User: A tryptophan on one strand of the target sits at the binding site, which also takes in several loops. The target is a DUF4304 domain-containing protein from unclassified Candidatus Saccharibacteria, possibly just one domain, and the design is a 78-residue helical minibinder.

Target: MQSYEEVAREVDGIVDSMGEHIDGNIKKIVIALRMAGFPTSSSCEGHTNWGLPYPWVEVYALEQEGVAWKKTNNLERKKMQSFIEDFNKSHKANHHLLLQNIGIFGAFRLQNVTWDQNAEADLDKLLDYQKEMDSFAEFIFQKLEANN

Starting binder: MIDELVEKALKELKEKAKEDPAEVAVNFHKIIDETIEEVVNLEDYSEEELAEMVREVKKKLLKEHGPEISRSAGVQIY

The predicted pose of the binder on its target:
Amino acid sequence: MQSYEEVAREVDGIVDSMGEHIDGNIKKIVIALRMAGFPTSSSCEGHTNWGLPYPWVEVYALEQEGVAWKKTNNLERKKMQSFIEDFNKSHKANHHLLLQNIGIFGAFRLQNVTWDQNAEADLDKLLDYQKEMDSFAEFIFQKLEANN
Amino acid sequence: MIDELVEKALKELKEKAKEDPAEVAVNFHKIIDETIEEVVNLEDYSEEELAEMVREVKKKLLKEHGPEISRSAGVQIY
Repeated sequence: MQSYEEVAREVDGIVDSMGEHIDGNIKKIVIALRMAGFPTSSSCEGHTNWGLPYPWVEVYALEQEGVAWKKTNNLERKKMQSFIEDFNKSHKANHHLLLQNIGIFGAFRLQNVTWDQNAEADLDKLLDYQKEMDSFAEFIFQKLEANN
Repeated sequence: MIDELVEKALKELKEKAKEDPAEVAVNFHKIIDETIEEVVNLEDYSEEELAEMVREVKKKLLKEHGPEISRSAGVQIY
């Protein structure tokens, strides 16, 4: 398992397809997920005026070939669901984290809410969702450290 | 066939992005998967062949056209 410092340095060096660094308000959970071994491939901190009004991180194991690709994605999703269940036990009530399946081969997104095209964007909710992502990242850091 | 699927998926993504960028941000993988399923006769392919075909289309589409998708839908692809 890579150290926090190693993974944080790698994540700071990631440049997306547009030449931009990973958004500041999603960076911590991206670091935590990569430390836990999840292959993050796409993300957004959320926006009230463009795209989606909630933060999300996509996990997608494109390096695996064939049927192994589907199997790997499914195992990753089960592992993430276990982290979420443990987080909810230790951080009582009002946690919104869920996994949204994307496509037919088991890739998924970690996000706070199911998309509703009729819902209005709300900055206060967005900030709460970002805070929840940070809390989940801290939970993951602590769980990984305890297993060392 | 991979190039044809990539071109059709890109066209569909761009058309949907003009109508509703959020739809693409949510569903770009679903749109790609459905485009492949519409073009390909699934009975002619094993699960292994189909999974590899979908993987190759997505790799090529995201690598070669990631900026267009990112710009249209407000997503970071890396």

How should I read each trial?

Reply: Structures and binding outcomes alike are computer predictions, not measurements. Each trial makes replacements in the reference, the best binder so far, and is compared with it.

User: The binder's D33, in helix 2, lies against target G103 and I104, while its R55, in helix 3, hydrogen-bonds to the target backbone at L62 and Q64. Does D33->G/R55->Y improve recognition?

Reply: No, predicted recognition worsens. The variant cannot be placed reliably, so its contacts are unknown. Glycine may loosen the helix, and tyrosine may miss arginine's hydrogen bonds, but the effects cannot be separated.

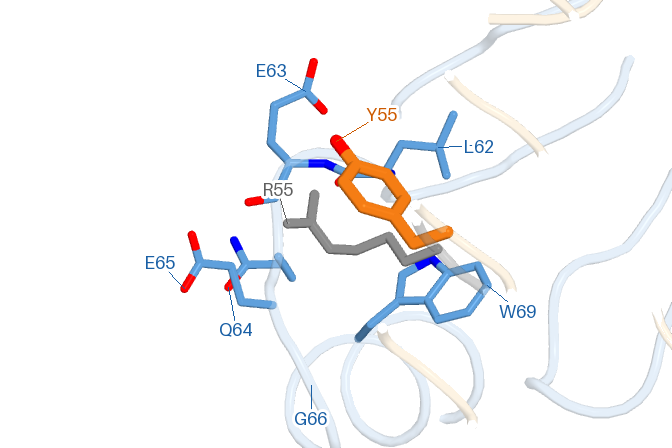
R55->Y is overlaid on the earlier pose, with the old side chain gray, the new one orange, and target residues including L62, Q64 and E65 blue. The close-ups each come from a single predicted structure, whose polar contacts are dashed; the text goes by what most predictions agree on, which may be fewer bonds.

User: The binder's loop residue E23 grazes target W115, and its R71, in helix 3, rests on target M18. What would you expect from E23->F/R71->F?

Reply: Expect roughly unchanged binding, so the reference stays. F23 settles against target W115 and F71 keeps the methionine contact, but the rings apparently bring no net benefit.

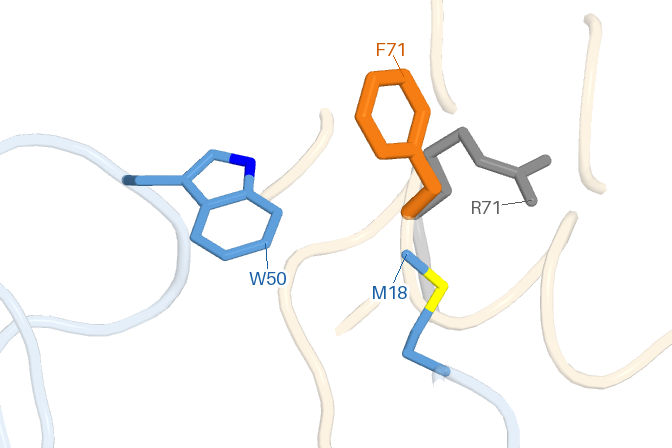
R71->F is shown with target M18 and W50.

User: V75, in the binder's tail, touches that strand tryptophan, target W56. Should I worry that V75->I might wreck binding?

Reply: No, it seems to leave predicted binding alone, and it is not kept. Isoleucine meets the same tryptophan, so its extra carbon appears tolerated but unhelpful.

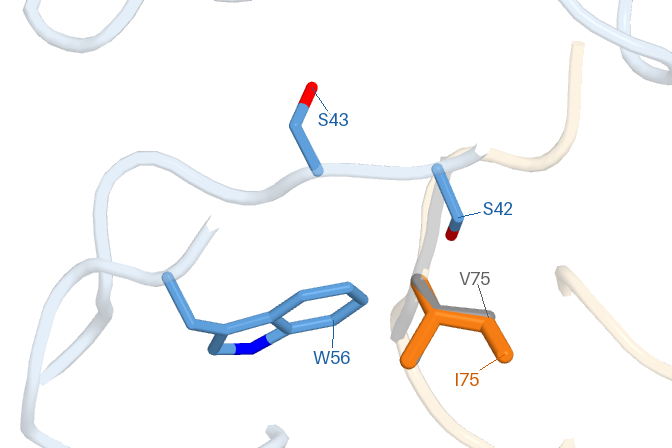
V75->I is shown with target S42, S43 and W56.

User: The binder's V26, in helix 2, contacts target L52 and W115. Its tail residue Q76 hydrogen-bonds to target D16 and the backbone of H21 and D23. Is V26->M/Q76->L predicted to improve on the reference?

Reply: No, it is a predicted step backward, with no dependable bound arrangement. Leucine cannot make glutamine's side-chain hydrogen bonds, though the longer methionine could also be responsible.

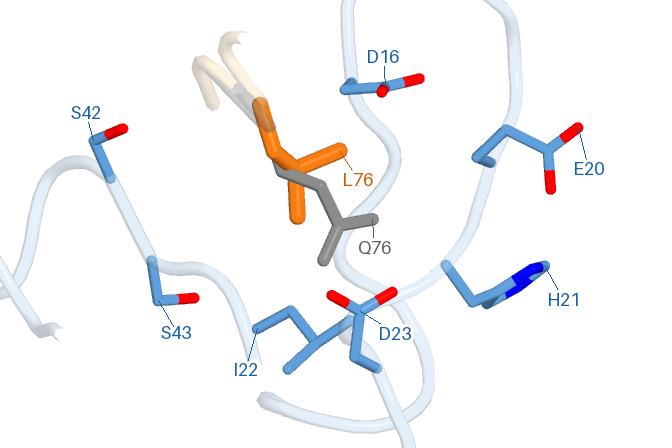
Q76->L is shown with target D16, H21, I22 and D23.

User: The binder's loop residue V40 has no lasting contact. Its last residue, Y78, nestles among target I14, I22 and T40 to S43, hydrogen-bonding to S41 and S43. Does V40->A/Y78->F improve recognition?

Reply: No, predicted recognition is unaffected, and the reference stands. A40 stays uninvolved, while F78 occupies much the same pocket without those bonds, and binder Q76 loses some contacts. This suggests the ring matters more than its hydroxyl.

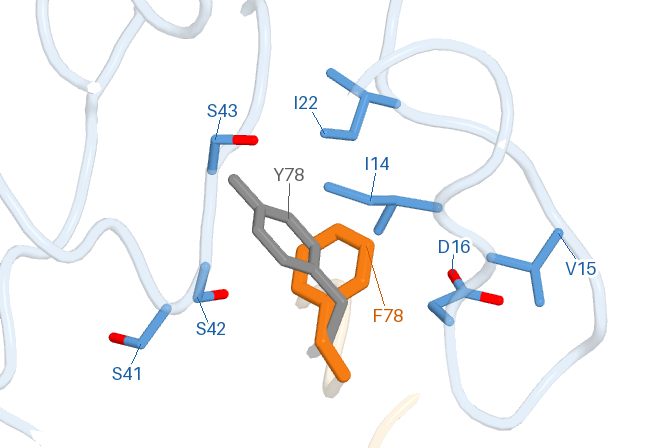
Y78->F is shown with target I14, V15, I22 and S41.

User: In helix 2, binder H29 hydrogen-bonds to target E58 and touches Y60 and I102. In helix 3, binder E47 forms a salt bridge with target K70. What would you expect from H29->Y/E47->D?

Reply: Expect stronger binding, probably, and this becomes the reference. Y29 lies against target S41, Y60 and L62, while D47 keeps the salt bridge and adds a backbone hydrogen bond to target W69. Nearby contacts shift, with binder V26 gaining target W56 and binder A25 leaving target L52. The larger ring may seat helix 2 better, but neither replacement is tested alone.

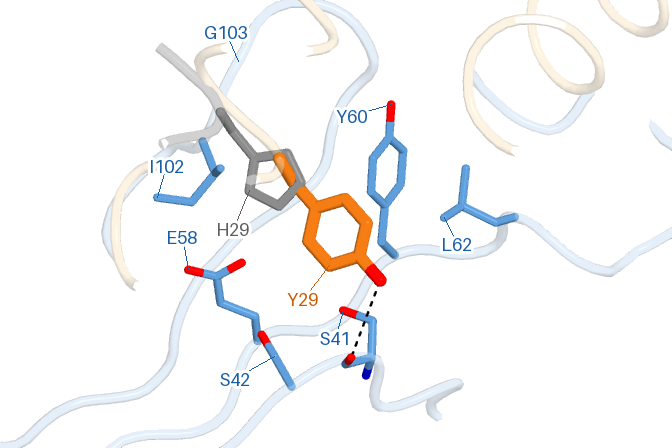
H29->Y is shown with target S41, E58, Y60 and L62.

User: Binder A51, in helix 3, rests on target W69, and binder Q76 now touches target D16, H21 and I22 and bonds to D23. Should I fear that A51->G/Q76->T harms binding?

Reply: No, modelled binding holds about level, and the pair is not adopted. G51 only brushes the tryptophan, while T76 retains target I22 and the backbone pairing with target S43. That pairing may matter more than glutamine's side-chain bonds.

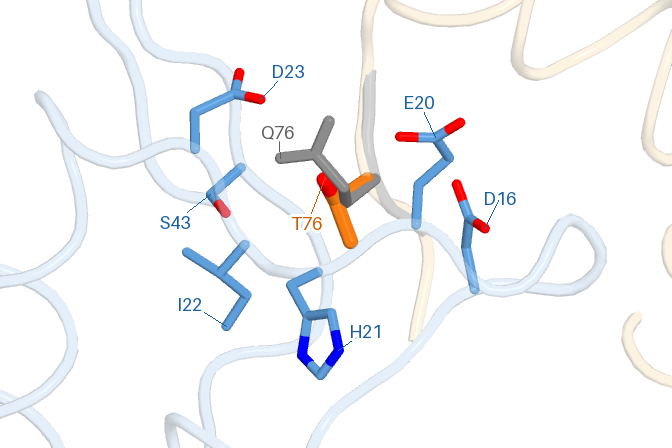
Q76->T is shown with target I22, D23 and S43.

User: In the binder's helix 3, E48 skims target G66 and W69, and P67 skims target M18. Is E48->L/P67->W predicted to beat the reference?

Reply: No, it is predicted to fall behind. L48 meets target G66, but W67 makes only glancing contact. Binder D47 loses its salt bridge and binder Y29 loses target L62, which may outweigh new contacts along the tail.

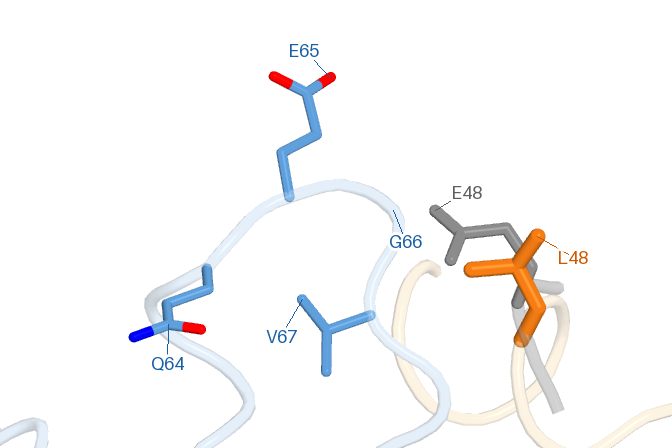
E48->L is shown with target Q64, E65, G66 and V67.

User: G74, in the binder's tail, lightly touches target D23, C44, H47 and W50. Does G74->P improve recognition?

Reply: Yes, predicted recognition improves, making this the reference. Proline sits against target H47 and W50, and the backbone of binder S72 gains a hydrogen bond to that tryptophan. The proline ring probably supplies nonpolar surface while stiffening the tail.

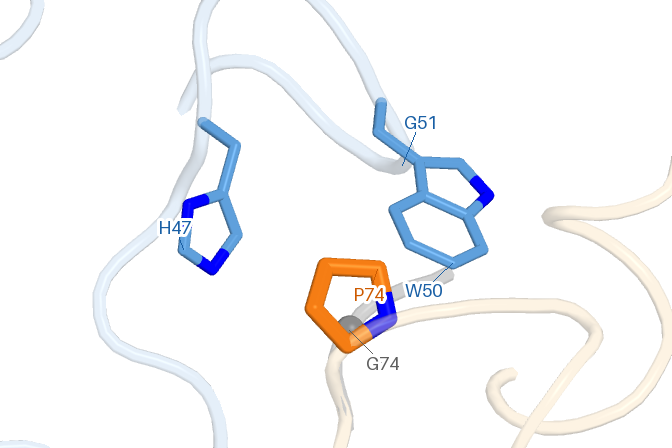
G74->P is shown with target H47, W50 and G51.

User: Binder S72 makes that bond from the end of helix 3, and binder V75 now contacts target C44 and W56. What would you expect from S72->A/V75->A?

Reply: Expect tighter binding, and both replacements join the reference. The alanines preserve those contacts, while binder A25, V26 and I77 gain packing against target W56, R109 and S42, respectively. A smaller side chain may allow closer seating, and alanine favors helices, but the credit cannot be divided.

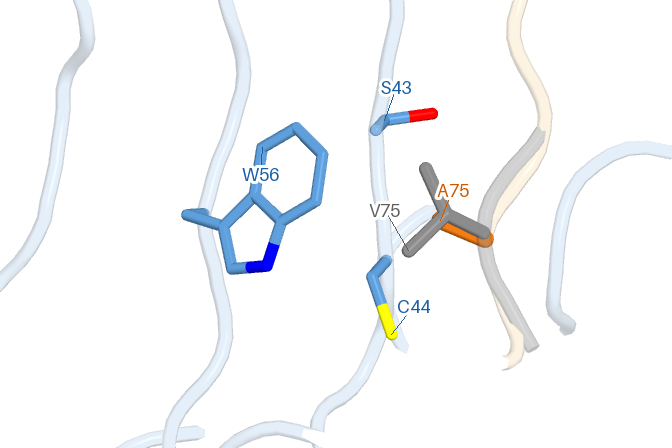
V75->A is shown with target S43, C44 and W56.

User: Binder Y78 still lies against target I14 and I22, now hydrogen-bonding to T40 as well as S43. Should I worry about Y78->Q?

Reply: Yes, binding is predicted to worsen. Glutamine keeps hydrogen bonds to target T40 and S41 but loses I22, S42 and S43. Since phenylalanine is tolerated, the missing ring is the likely cause.

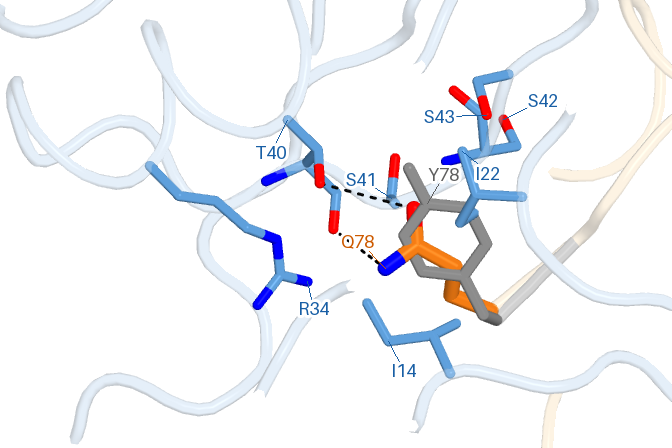
Y78->Q is shown with target I14, I22, T40 and S41.

User: Binder P74 rests against target H47, W50 and G51. Is P74->Q predicted to be an improvement?

Reply: No, the prediction is a step backward. Glutamine still touches target W50 and bonds through its backbone to H47, but packing against H47 and G51 goes. Proline's compact, rigid shape seems to suit this target loop better.

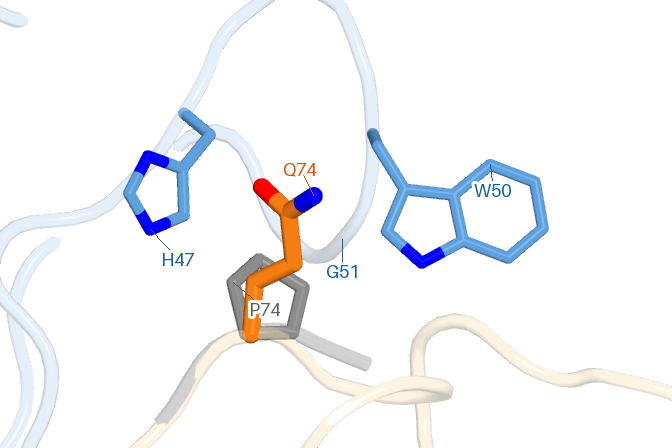
P74->Q is shown with target H47, W50 and G51.

User: E12, in the binder's helix 1, has no persistent target contact. Does E12->K improve recognition?

Reply: No, computed recognition is about the same, so it is not kept. Lysine also stays clear of the target, which probably explains why reversing the charge matters little.

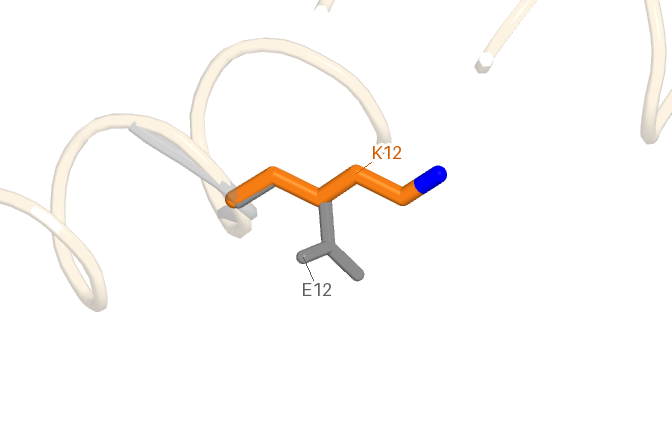
E12->K is shown with no target residue near enough to draw.

User: Binder V26 touches target L52, W56 and R109, with a backbone bond to the arginine, and binder Y78 fills the pocket by target I14 and I22. What would you expect from V26->L/Y78->Q?

Reply: Expect weaker binding, likely. L26 keeps its neighbors but loses the backbone bond, and Q78 again gives up target I22. The glutamine is unfavorable alone, so leucine's share is unclear.

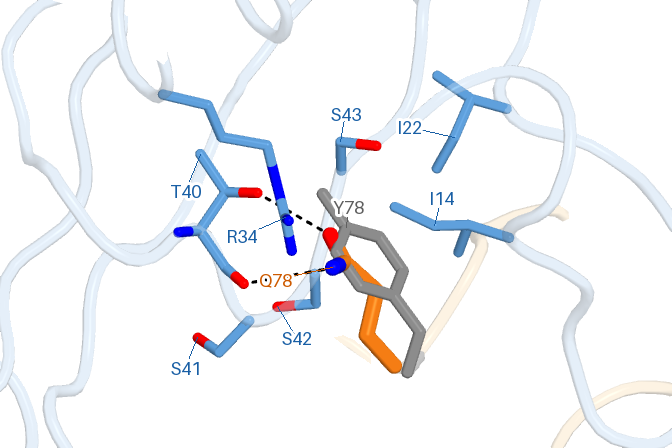
Y78->Q is shown with target I14, I22, S42 and S43.

User: With binder P74 against target H47, W50 and G51, and binder Y78 in its pocket, should I worry about P74->G/Y78->H?

Reply: Yes, predicted binding is far worse. G74 has only a backbone bond to target H47, and binder A72 loses its bond to target W50. H78 keeps tyrosine's contacts and adds target V30. Removing proline probably hurts, and histidine's polarity might add a cost that the contacts do not reveal.

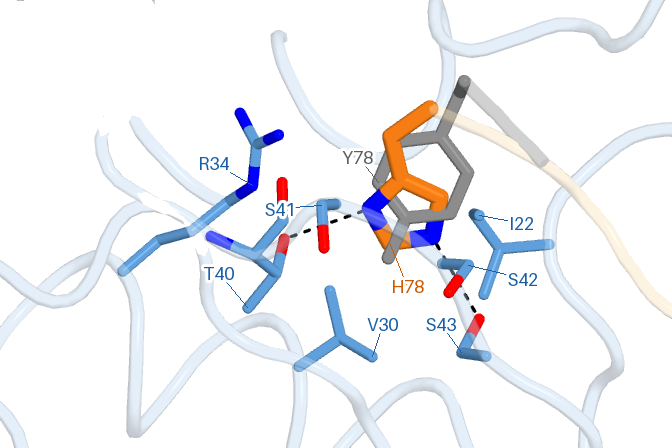
Y78->H is shown with target I22, V30, T40 and S43.

User: A25, in the binder's helix 2, lies against target W56. Is A25->I predicted to improve on the reference?

Reply: No, it is a large predicted step backward. Isoleucine still touches target W56, while binder A72 loses its bond to target W50. The contacts hardly explain so large a drop, though a branched side chain may crowd a close fit.

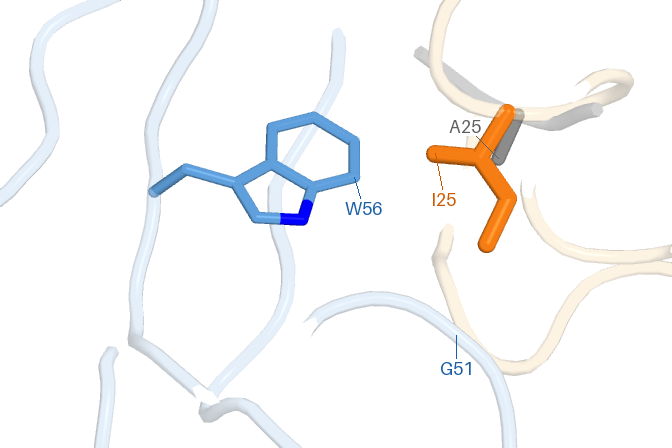
A25->I is shown with target G51 and W56.

User: Binder Y29 contacts target S41, Y60 and L62, and binder D47 pairs with target K70. Does Y29->G/D47->T improve recognition?

Reply: No, predicted recognition worsens sharply. G29 merely grazes target I102, and T47 trades the salt bridge for contacts with target E63, V67 and W69. Binder A25 and V26 both leave target W56. Losing the ring, the charge or both probably unseats the helices.

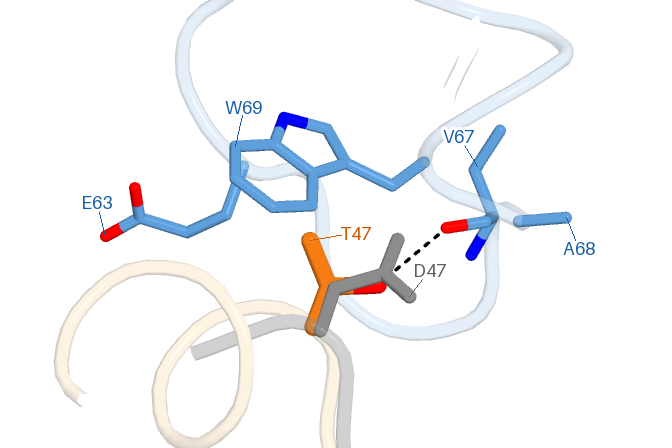
D47->T is shown with target E63, V67 and W69, with the old binder overlaid on the new pose.

User: Which design is best overall, and what does this target want?

Reply: The best carries H29->Y/E47->D/S72->A/G74->P/V75->A. It is predicted to bind far better than the start, with a confidently modelled interface.

Final binder: MIDELVEKALKELKEKAKEDPAEVAVNFYKIIDETIEEVVNLEDYSDEELAEMVREVKKKLLKEHGPEISRAAPAQIY

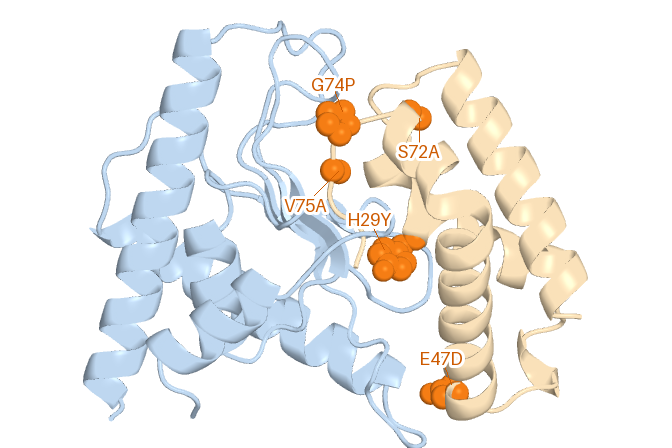
The final complex has the target in pale blue, the binder in pale orange, and side chains that differ from the start as orange spheres.

The predictions favor a tail with proline at binder position 74 against target H47 and W50, backbone pairing with target S41 and S43, and tyrosine or phenylalanine at 78 beside target I14 and I22. Around target W56 they favor small side chains: alanine at 25, valine at 26, and alanine at 75, whose benefit appears jointly with alanine at 72.

Along the helices, they favor tyrosine at 29 against target Y60 and L62, together with aspartate at 47 facing target K70. Binder D33 and R55 hydrogen-bond to target loops and seem worth keeping, though they are only tested together.

The predictions argue against bulk at 25, flexibility at 74, glutamine at 78, and removing the ring at 29 along with the charge at 47. Larger nonpolar residues at 23, 48, 67 and 71 bring no predicted gain in the pairs tried.